# Single-residue changes in a nanobody against a Clostridium acyl carrier protein

Target, acyl carrier protein from Clostridium: MNGGNNMNELEKKYREVLAERLEIDATEIDMKKSFPYDYDIDSLDTVGIMMQLEREFTITLDKENVEKIANVEDLYNLLVNTIDANSSQEA

Starting nanobody: EVQLVESGGGLVQPGGSLRLSCAASGRDLRIYSNGWFRQAPGKGRELVASIRWSGGRTYYPDSVEGRFTISRDNAKRMVYLQMNSLRAEDTAVYYCAATAVDSSGHWSLYWGQGTQVTVSS

The predicted pose of the binder on its target:
Amino acid sequence: MNGGNNMNELEKKYREVLAERLEIDATEIDMKKSFPYDYDIDSLDTVGIMMQLEREFTITLDKENVEKIANVEDLYNLLVNTIDANSSQEA
Amino acid sequence: EVQLVESGGGLVQPGGSLRLSCAASGRDLRIYSNGWFRQAPGKGRELVASIRWSGGRTYYPDSVEGRFTISRDNAKRMVYLQMNSLRAEDTAVYYCAATAVDSSGHWSLYWGQGTQVTVSS
Repeated sequence: MNGGNNMNELEKKYREVLAERLEIDATEIDMKKSFPYDYDIDSLDTVGIMMQLEREFTITLDKENVEKIANVEDLYNLLVNTIDANSSQEA
Repeated sequence: EVQLVESGGGLVQPGGSLRLSCAASGRDLRIYSNGWFRQAPGKGRELVASIRWSGGRTYYPDSVEGRFTISRDNAKRMVYLQMNSLRAEDTAVYYCAATAVDSSGHWSLYWGQGTQVTVSS
């Protein structure tokens, strides 16, 4: 992922969804920070974020293993992989 | 295993109030957080309230903040959602949810069967 001010469009949209839930500016979100320890987001909150992402991107995310999502980057990678898999099927 | 049973749904006029209840049962269970989700017709399920057992911290999205309140009674193993100033857009099936550690040491996400809330003039 490119750093600095030129992040890709998918990451921008992901950060916007998180910003609504975290009530902070999307640019202030640190991808390496922990949902439960740094942002006080527990597993039910994470499921809520995942469901918002499912609606936003018209995808299905695996919520059965929510406890394996430790930081912001983990959920982003799940999102990217899911979108990539769906794009391959559509093409 | 864990069973969650919601009650308290129904038909209410705009501006009205309802209190939803969720009874939790099961053996060898440590509940780590409780929440309420809702699903309107044709829409995805969304979180409308959560409460952590550790510290009692709560979360509400902007769409319900100031109108909905989650609370719990640990002795009764009950979780509540007080819904005030209800609007037509609050019409949905409301689900109680919990994350808990089962007897095998695994985290699991548990859902109730849902209770219908209809806000209609």

The site comprised the target's hydrophobic helical residues Leu44, Val47 and Met51, with Asp40, Asp42, Asp45 and Arg21 nearby. The binder's framework and CDR3 covered the hydrophobic patch, while CDR1 and CDR2 met the charged residues. Numbering is sequential along each chain, not by an antibody scheme. All structures and effects on binding came from computation rather than experiment.

## S33H

S33H, in CDR1, left the ranking about level with the starting design. Histidine kept serine's hydrogen bond to target Asp42 and added packing against Asp42 and Leu44. The binder's Tyr59 lost its hydrogen bond to target Arg21, possibly offsetting that gain. The change was not kept.

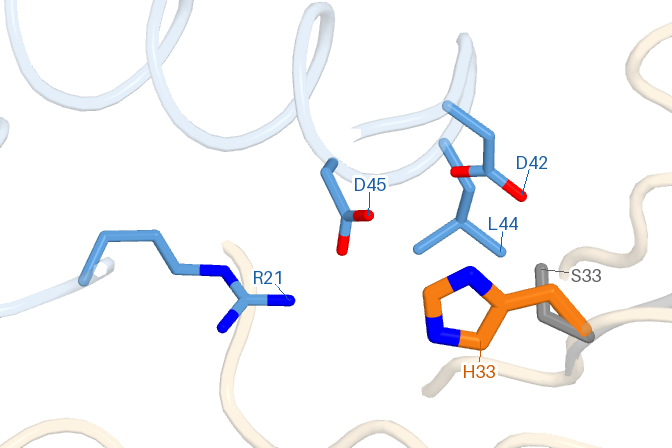
S33H near target Arg21, Asp42, Leu44 and Asp45, with the old side chain in gray, the new one in orange and target residues in blue. Here and below, any dashes link polar atoms that lie close in one sampled model; the text follows the consensus of the predictions, so the two can differ.

## L109Y

With L109Y, in CDR3, the design ranked lower. Leucine had rested against target Leu44 and Val47, whereas the tyrosine variant could not be placed reliably. The ring may have been too bulky for this spot.

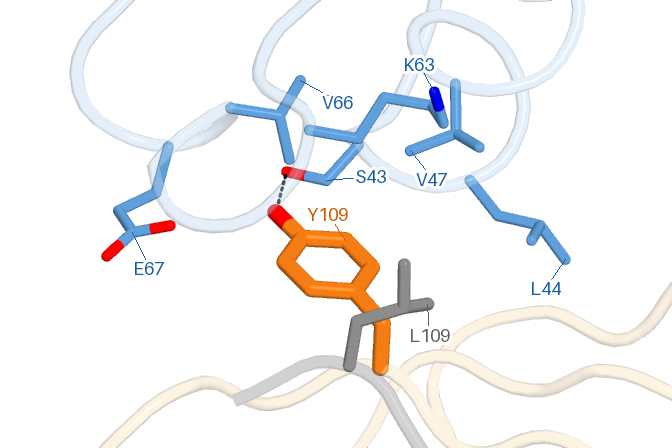
L109Y with target Leu44, Val47, Lys63 and Glu67.

## S50R

The S50R variant was predicted to bind more weakly. In CDR2, serine's hydrogen bond to target Asp45 gave way to a salt bridge and packing on Leu44. However, the binder's Tyr59 lost its hydrogen bond to target Arg21, and its Trp111 left target Val47 and Met51. Arginine probably needed more room than was available.

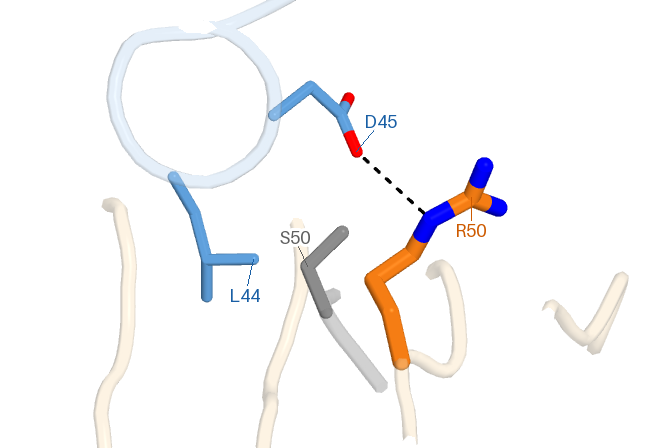
S50R beside target Leu44 and Asp45.

## W107R

W107R improved the modelled interface and became the best design so far. The CDR3 tryptophan had only grazed target Ser43 and Glu67, and arginine only grazed Asp42. The binder's Thr99 and Trp111 lost packing on target Ser43 and Val47, respectively. These contacts did not explain the gain, although a positive charge may have suited the acidic surface.

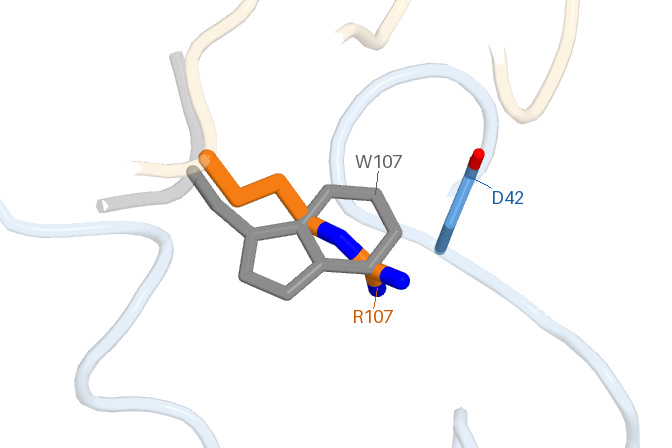
W107R near target Asp42.

## S50D

The modelled interface deteriorated sharply with S50D. A hydrogen bond to target Asp45 was replaced by two negative charges in close approach, and the binder's Arg52 came near the likewise positive target Arg21. Repulsion was the likely cause.

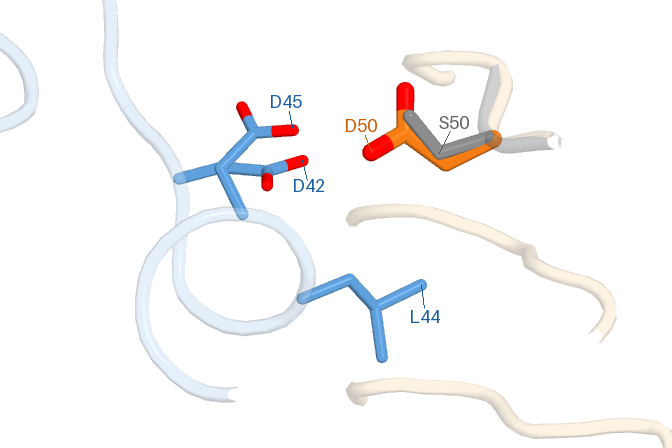
S50D with target Asp42, Leu44 and Asp45.

## S33G

S33G ranked lower than the best design so far. Glycine could not reproduce serine's hydrogen bond to target Asp42, and the binder's Arg52 lost a salt bridge to the same residue. This suggested that a polar side chain here helped hold the acidic loop.

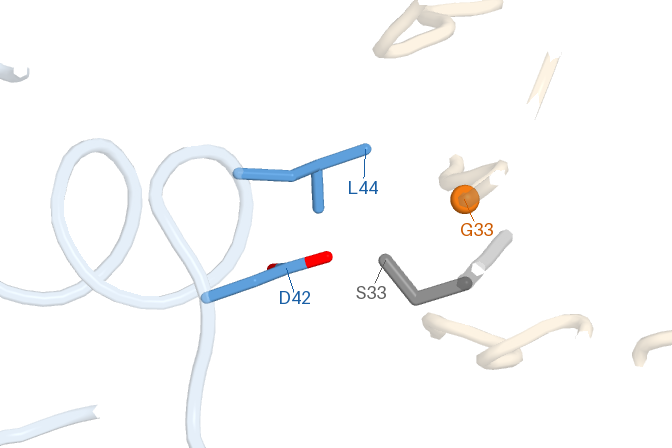
S33G near target Asp42 and Leu44.

## S33F

S33F was predicted to bind far more weakly, and no dependable pose emerged. Phenylalanine has no group to replace serine's hydrogen bond to target Asp42. Since histidine had been tolerated, lost polarity seemed a better explanation than the ring alone.

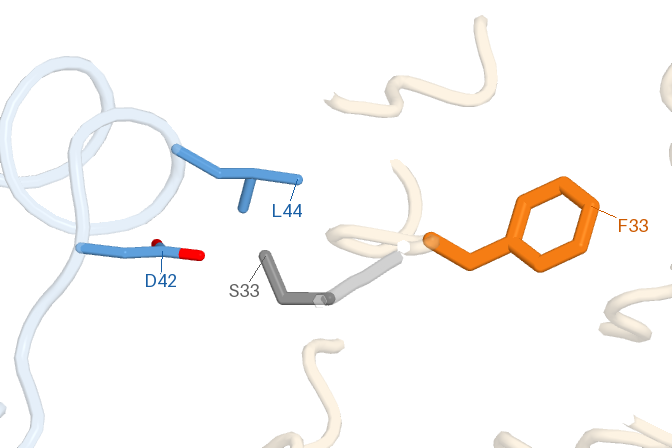
S33F with target Asp42 and Leu44.

## S50Y

S50Y lowered the ranking. Tyrosine kept the hydrogen bond to target Asp45, added one to Asp42, and packed against both and Leu44. The binder's Trp111 regained target Val47, but its Arg52 stopped packing on target Asp40. As with arginine, extra contacts did not help, perhaps because the larger side chain disturbed its neighbours.

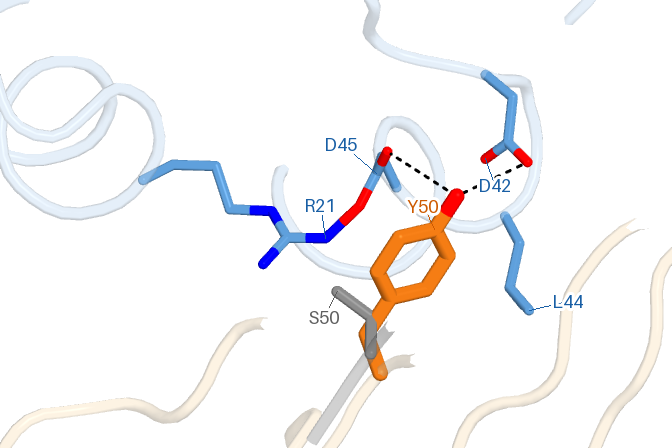
S50Y among target Arg21, Asp42, Leu44 and Asp45.

## Y59G

Y59G, in CDR2, caused a large deterioration in the modelled interface. Tyrosine had lain against target Arg21, and glycine made no lasting contact. The binder's Glu46 also lost its packing on target Arg55. Aromatic rings pair well with arginine side chains, so the missing ring probably mattered most.

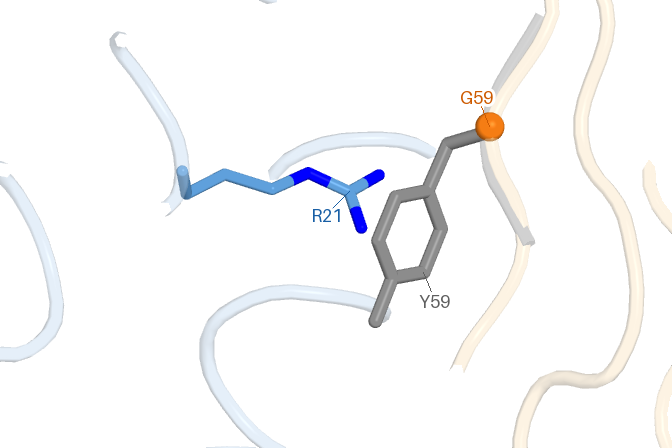
Y59G near target Arg21.

## N34M

The N34M variant was predicted to bind more tightly and was carried forward alongside W107R. Both asparagine and methionine at this CDR1 position lay at the fringe of target Leu44, so contacts offered no explanation. Better packing within the nanobody was one possibility.

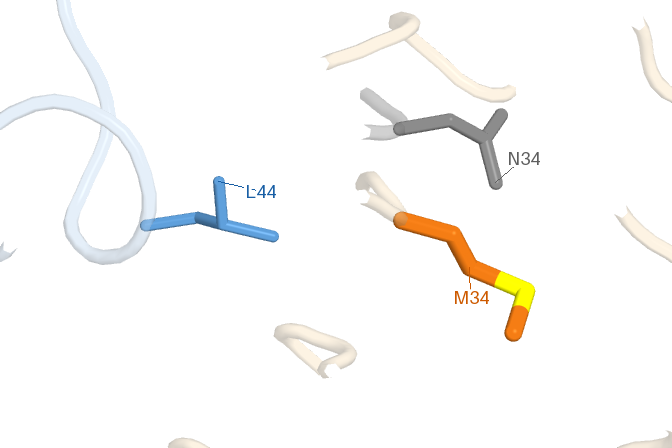
N34M near target Leu44.

## Y59D

With Y59D, the design ranked far lower. Aspartate replaced the ring's packing on target Arg21 with a salt bridge, but also sat close to negative target Asp45. The pose shifted, and despite new contacts elsewhere, the binder's Ser50, Arg45 and Leu47 lost their holds on target Asp45, Met51 and Gly48, respectively. Matching one charge apparently could not compensate for approaching another and losing the ring.

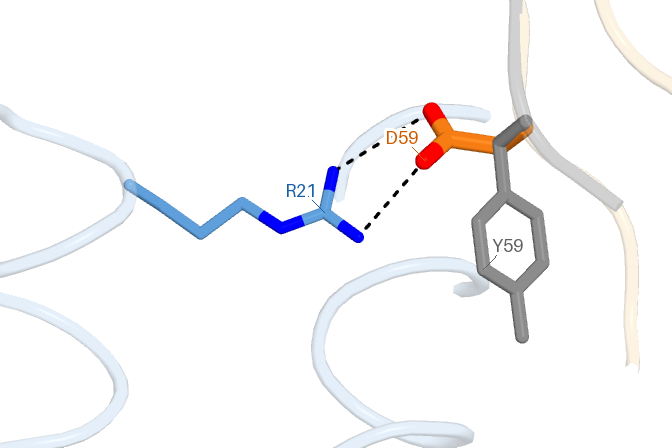
Y59D beside target Arg21.

## S50G

The modelled interface deteriorated markedly in the S50G step. Removing serine's hydroxyl removed the hydrogen bond to target Asp45, and glycine had no stable contact to replace it. Small size alone thus appeared insufficient.

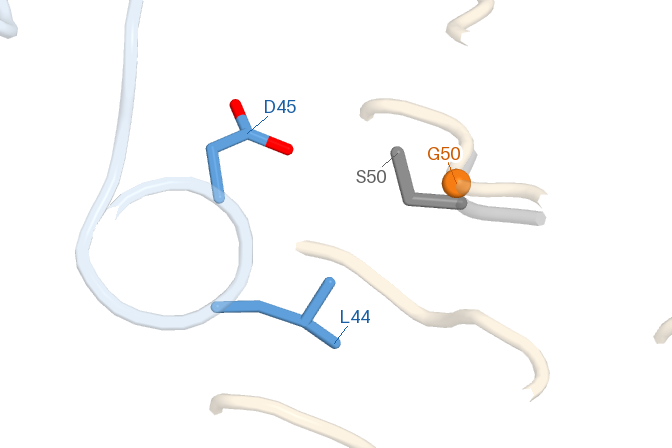
S50G with target Leu44 and Asp45.

## R57H

R57H made little difference to the ranking and was not adopted. The CDR2 arginine had packed against target Asp40 and formed a salt bridge with it, while histidine made no persistent contact. That bridge seemed dispensable, perhaps because the binder's Arg52 served the same region.

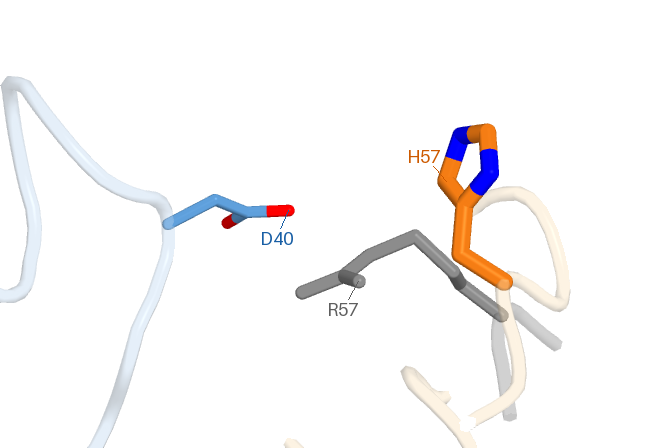
R57H near target Asp40.

## S33Q

S33Q improved the modelled interface and joined W107R and N34M in the best design so far. Where serine had hydrogen-bonded to target Asp42, glutamine packed on Asp42 and Leu44 and formed hydrogen bonds to Asp45 and the backbone of Ser43 and Leu44. The binder's Ala97 and Thr99 gained packing on target Leu44, although its Arg52 and Thr99 lost hydrogen bonds to the target backbone. Glutamine's length and its amide, both donor and acceptor, probably let it reach polar groups at the start of the helix.

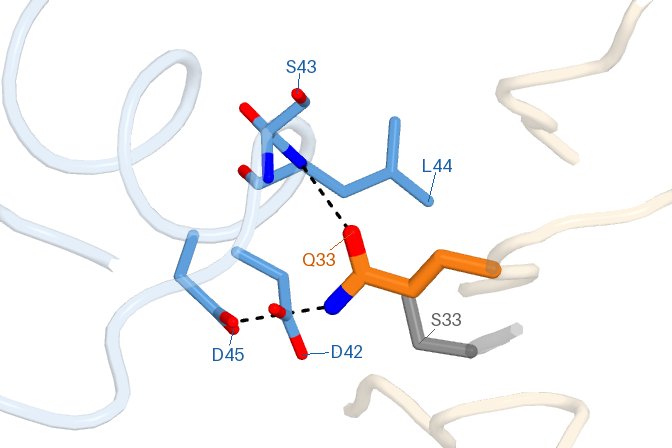
S33Q among target Asp42, Ser43, Leu44 and Asp45.

## A97V

The A97V variant, changed at the base of CDR3, was predicted to bind much more weakly. Valine packed on target Leu44 as alanine had, and the binder's Phe37 and Leu109 gained packing on target Gly48 and Val47, respectively. Nothing in these contacts accounted for the drop, though the branched side chain may have crowded a tight space.

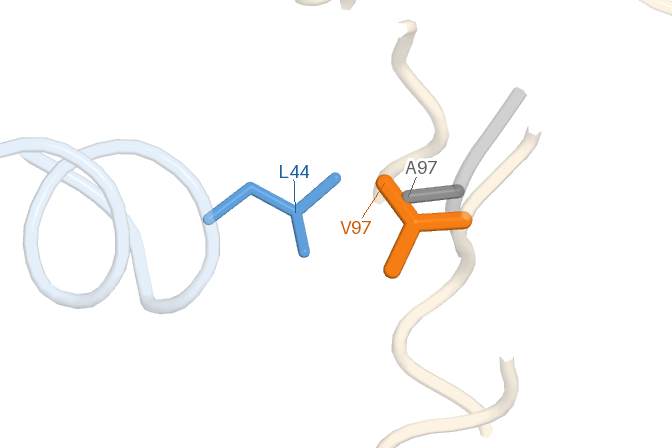
A97V beside target Leu44.

## Y59H

Y59H ranked about the same as the best design so far, and tyrosine was retained. Histidine preserved the packing on target Arg21 and added a hydrogen bond to it. Set against glycine and aspartate, this pointed to the flat ring as the useful feature.

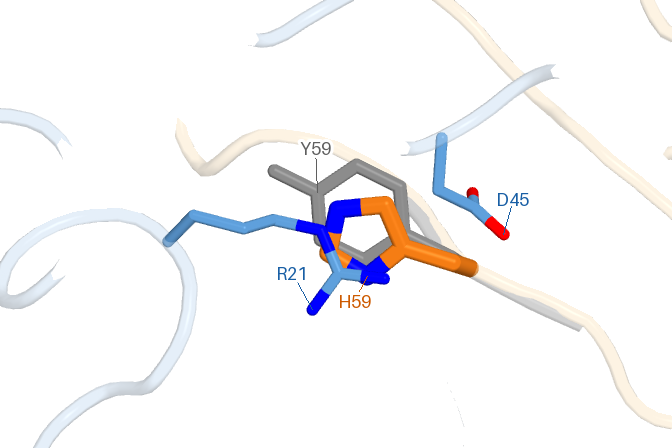
Y59H with target Arg21 and Asp45.

## S50G with Gln33 present

Repeated with Gln33 in the binder, S50G ranked lower, though less severely than before. The hydrogen bond from position 50 to target Asp45 again vanished. Gln33 also exchanged its bonds to the backbone of target Ser43 and Leu44 for one to Asp42. Its own bond to Asp45 may have softened the loss.

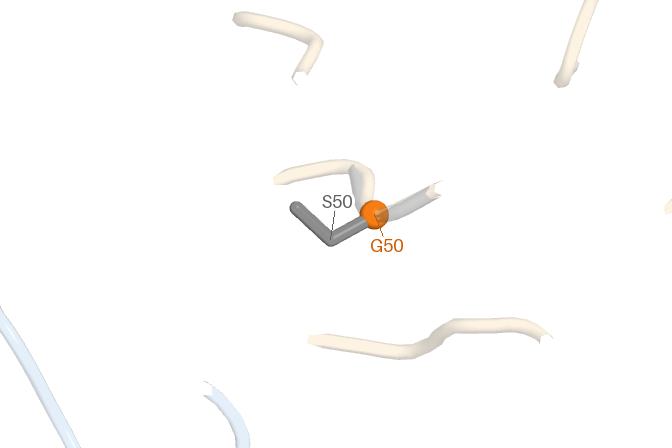
S50G, with no target residue close enough to be drawn.

## L109F

L109F made the modelled interface deteriorate steeply. Leucine by then only brushed target Leu44, Val47, Lys63 and Glu64, whereas phenylalanine packed on Leu44 and Val47. Meanwhile, the binder's Gln33 lost its packing on target Asp42 and its bond to the Ser43 backbone, and the binder's Ala97 left target Leu44. As with tyrosine, an aromatic ring seemed to fit poorly, here disrupting contacts elsewhere.

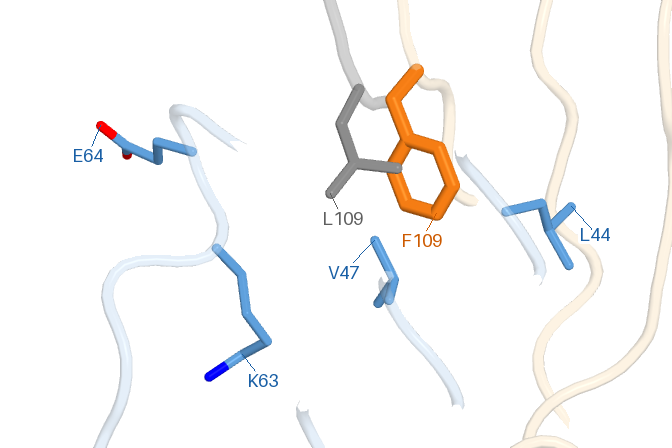
L109F with target Leu44, Val47, Lys63 and Glu64.

## Final design and target preferences

The best design overall carried S33Q+N34M+W107R. It ranked far higher than the start, and its interface was predicted with confidence.

Final nanobody: EVQLVESGGGLVQPGGSLRLSCAASGRDLRIYQMGWFRQAPGKGRELVASIRWSGGRTYYPDSVEGRFTISRDNAKRMVYLQMNSLRAEDTAVYYCAATAVDSSGHRSLYWGQGTQVTVSS

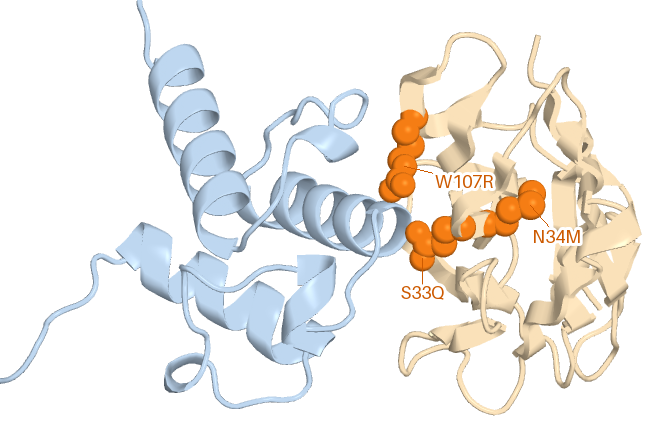
The final complex, with the target in pale blue, the binder in pale orange and side chains that differ from the start as orange spheres.

In the final model, the binder's Phe37, Arg45, Leu47, Ala97, Thr99 and Trp111 covered the target helix from Ser43 to Met51. Of these, only position 97 was varied, and the predictions favored alanine over valine. The binder's Arg52, also untested, formed salt bridges with target Asp40 and Asp42.

Around target Asp42 and Asp45, the predictions favored neutral hydrogen-bonding side chains on the binder: glutamine at 33 and the small serine at 50. They favored a tyrosine or histidine ring at 59 against target Arg21, methionine at 34, and arginine at 107, which ultimately formed a salt bridge with target Glu67. Position 57 tolerated losing its salt bridge.

The predictions argued against glycine or aspartate at binder positions 50 and 59, glycine or phenylalanine at 33, bulky residues at 50, and aromatic replacements for Leu109. Added contacts often failed to help when existing ones were lost.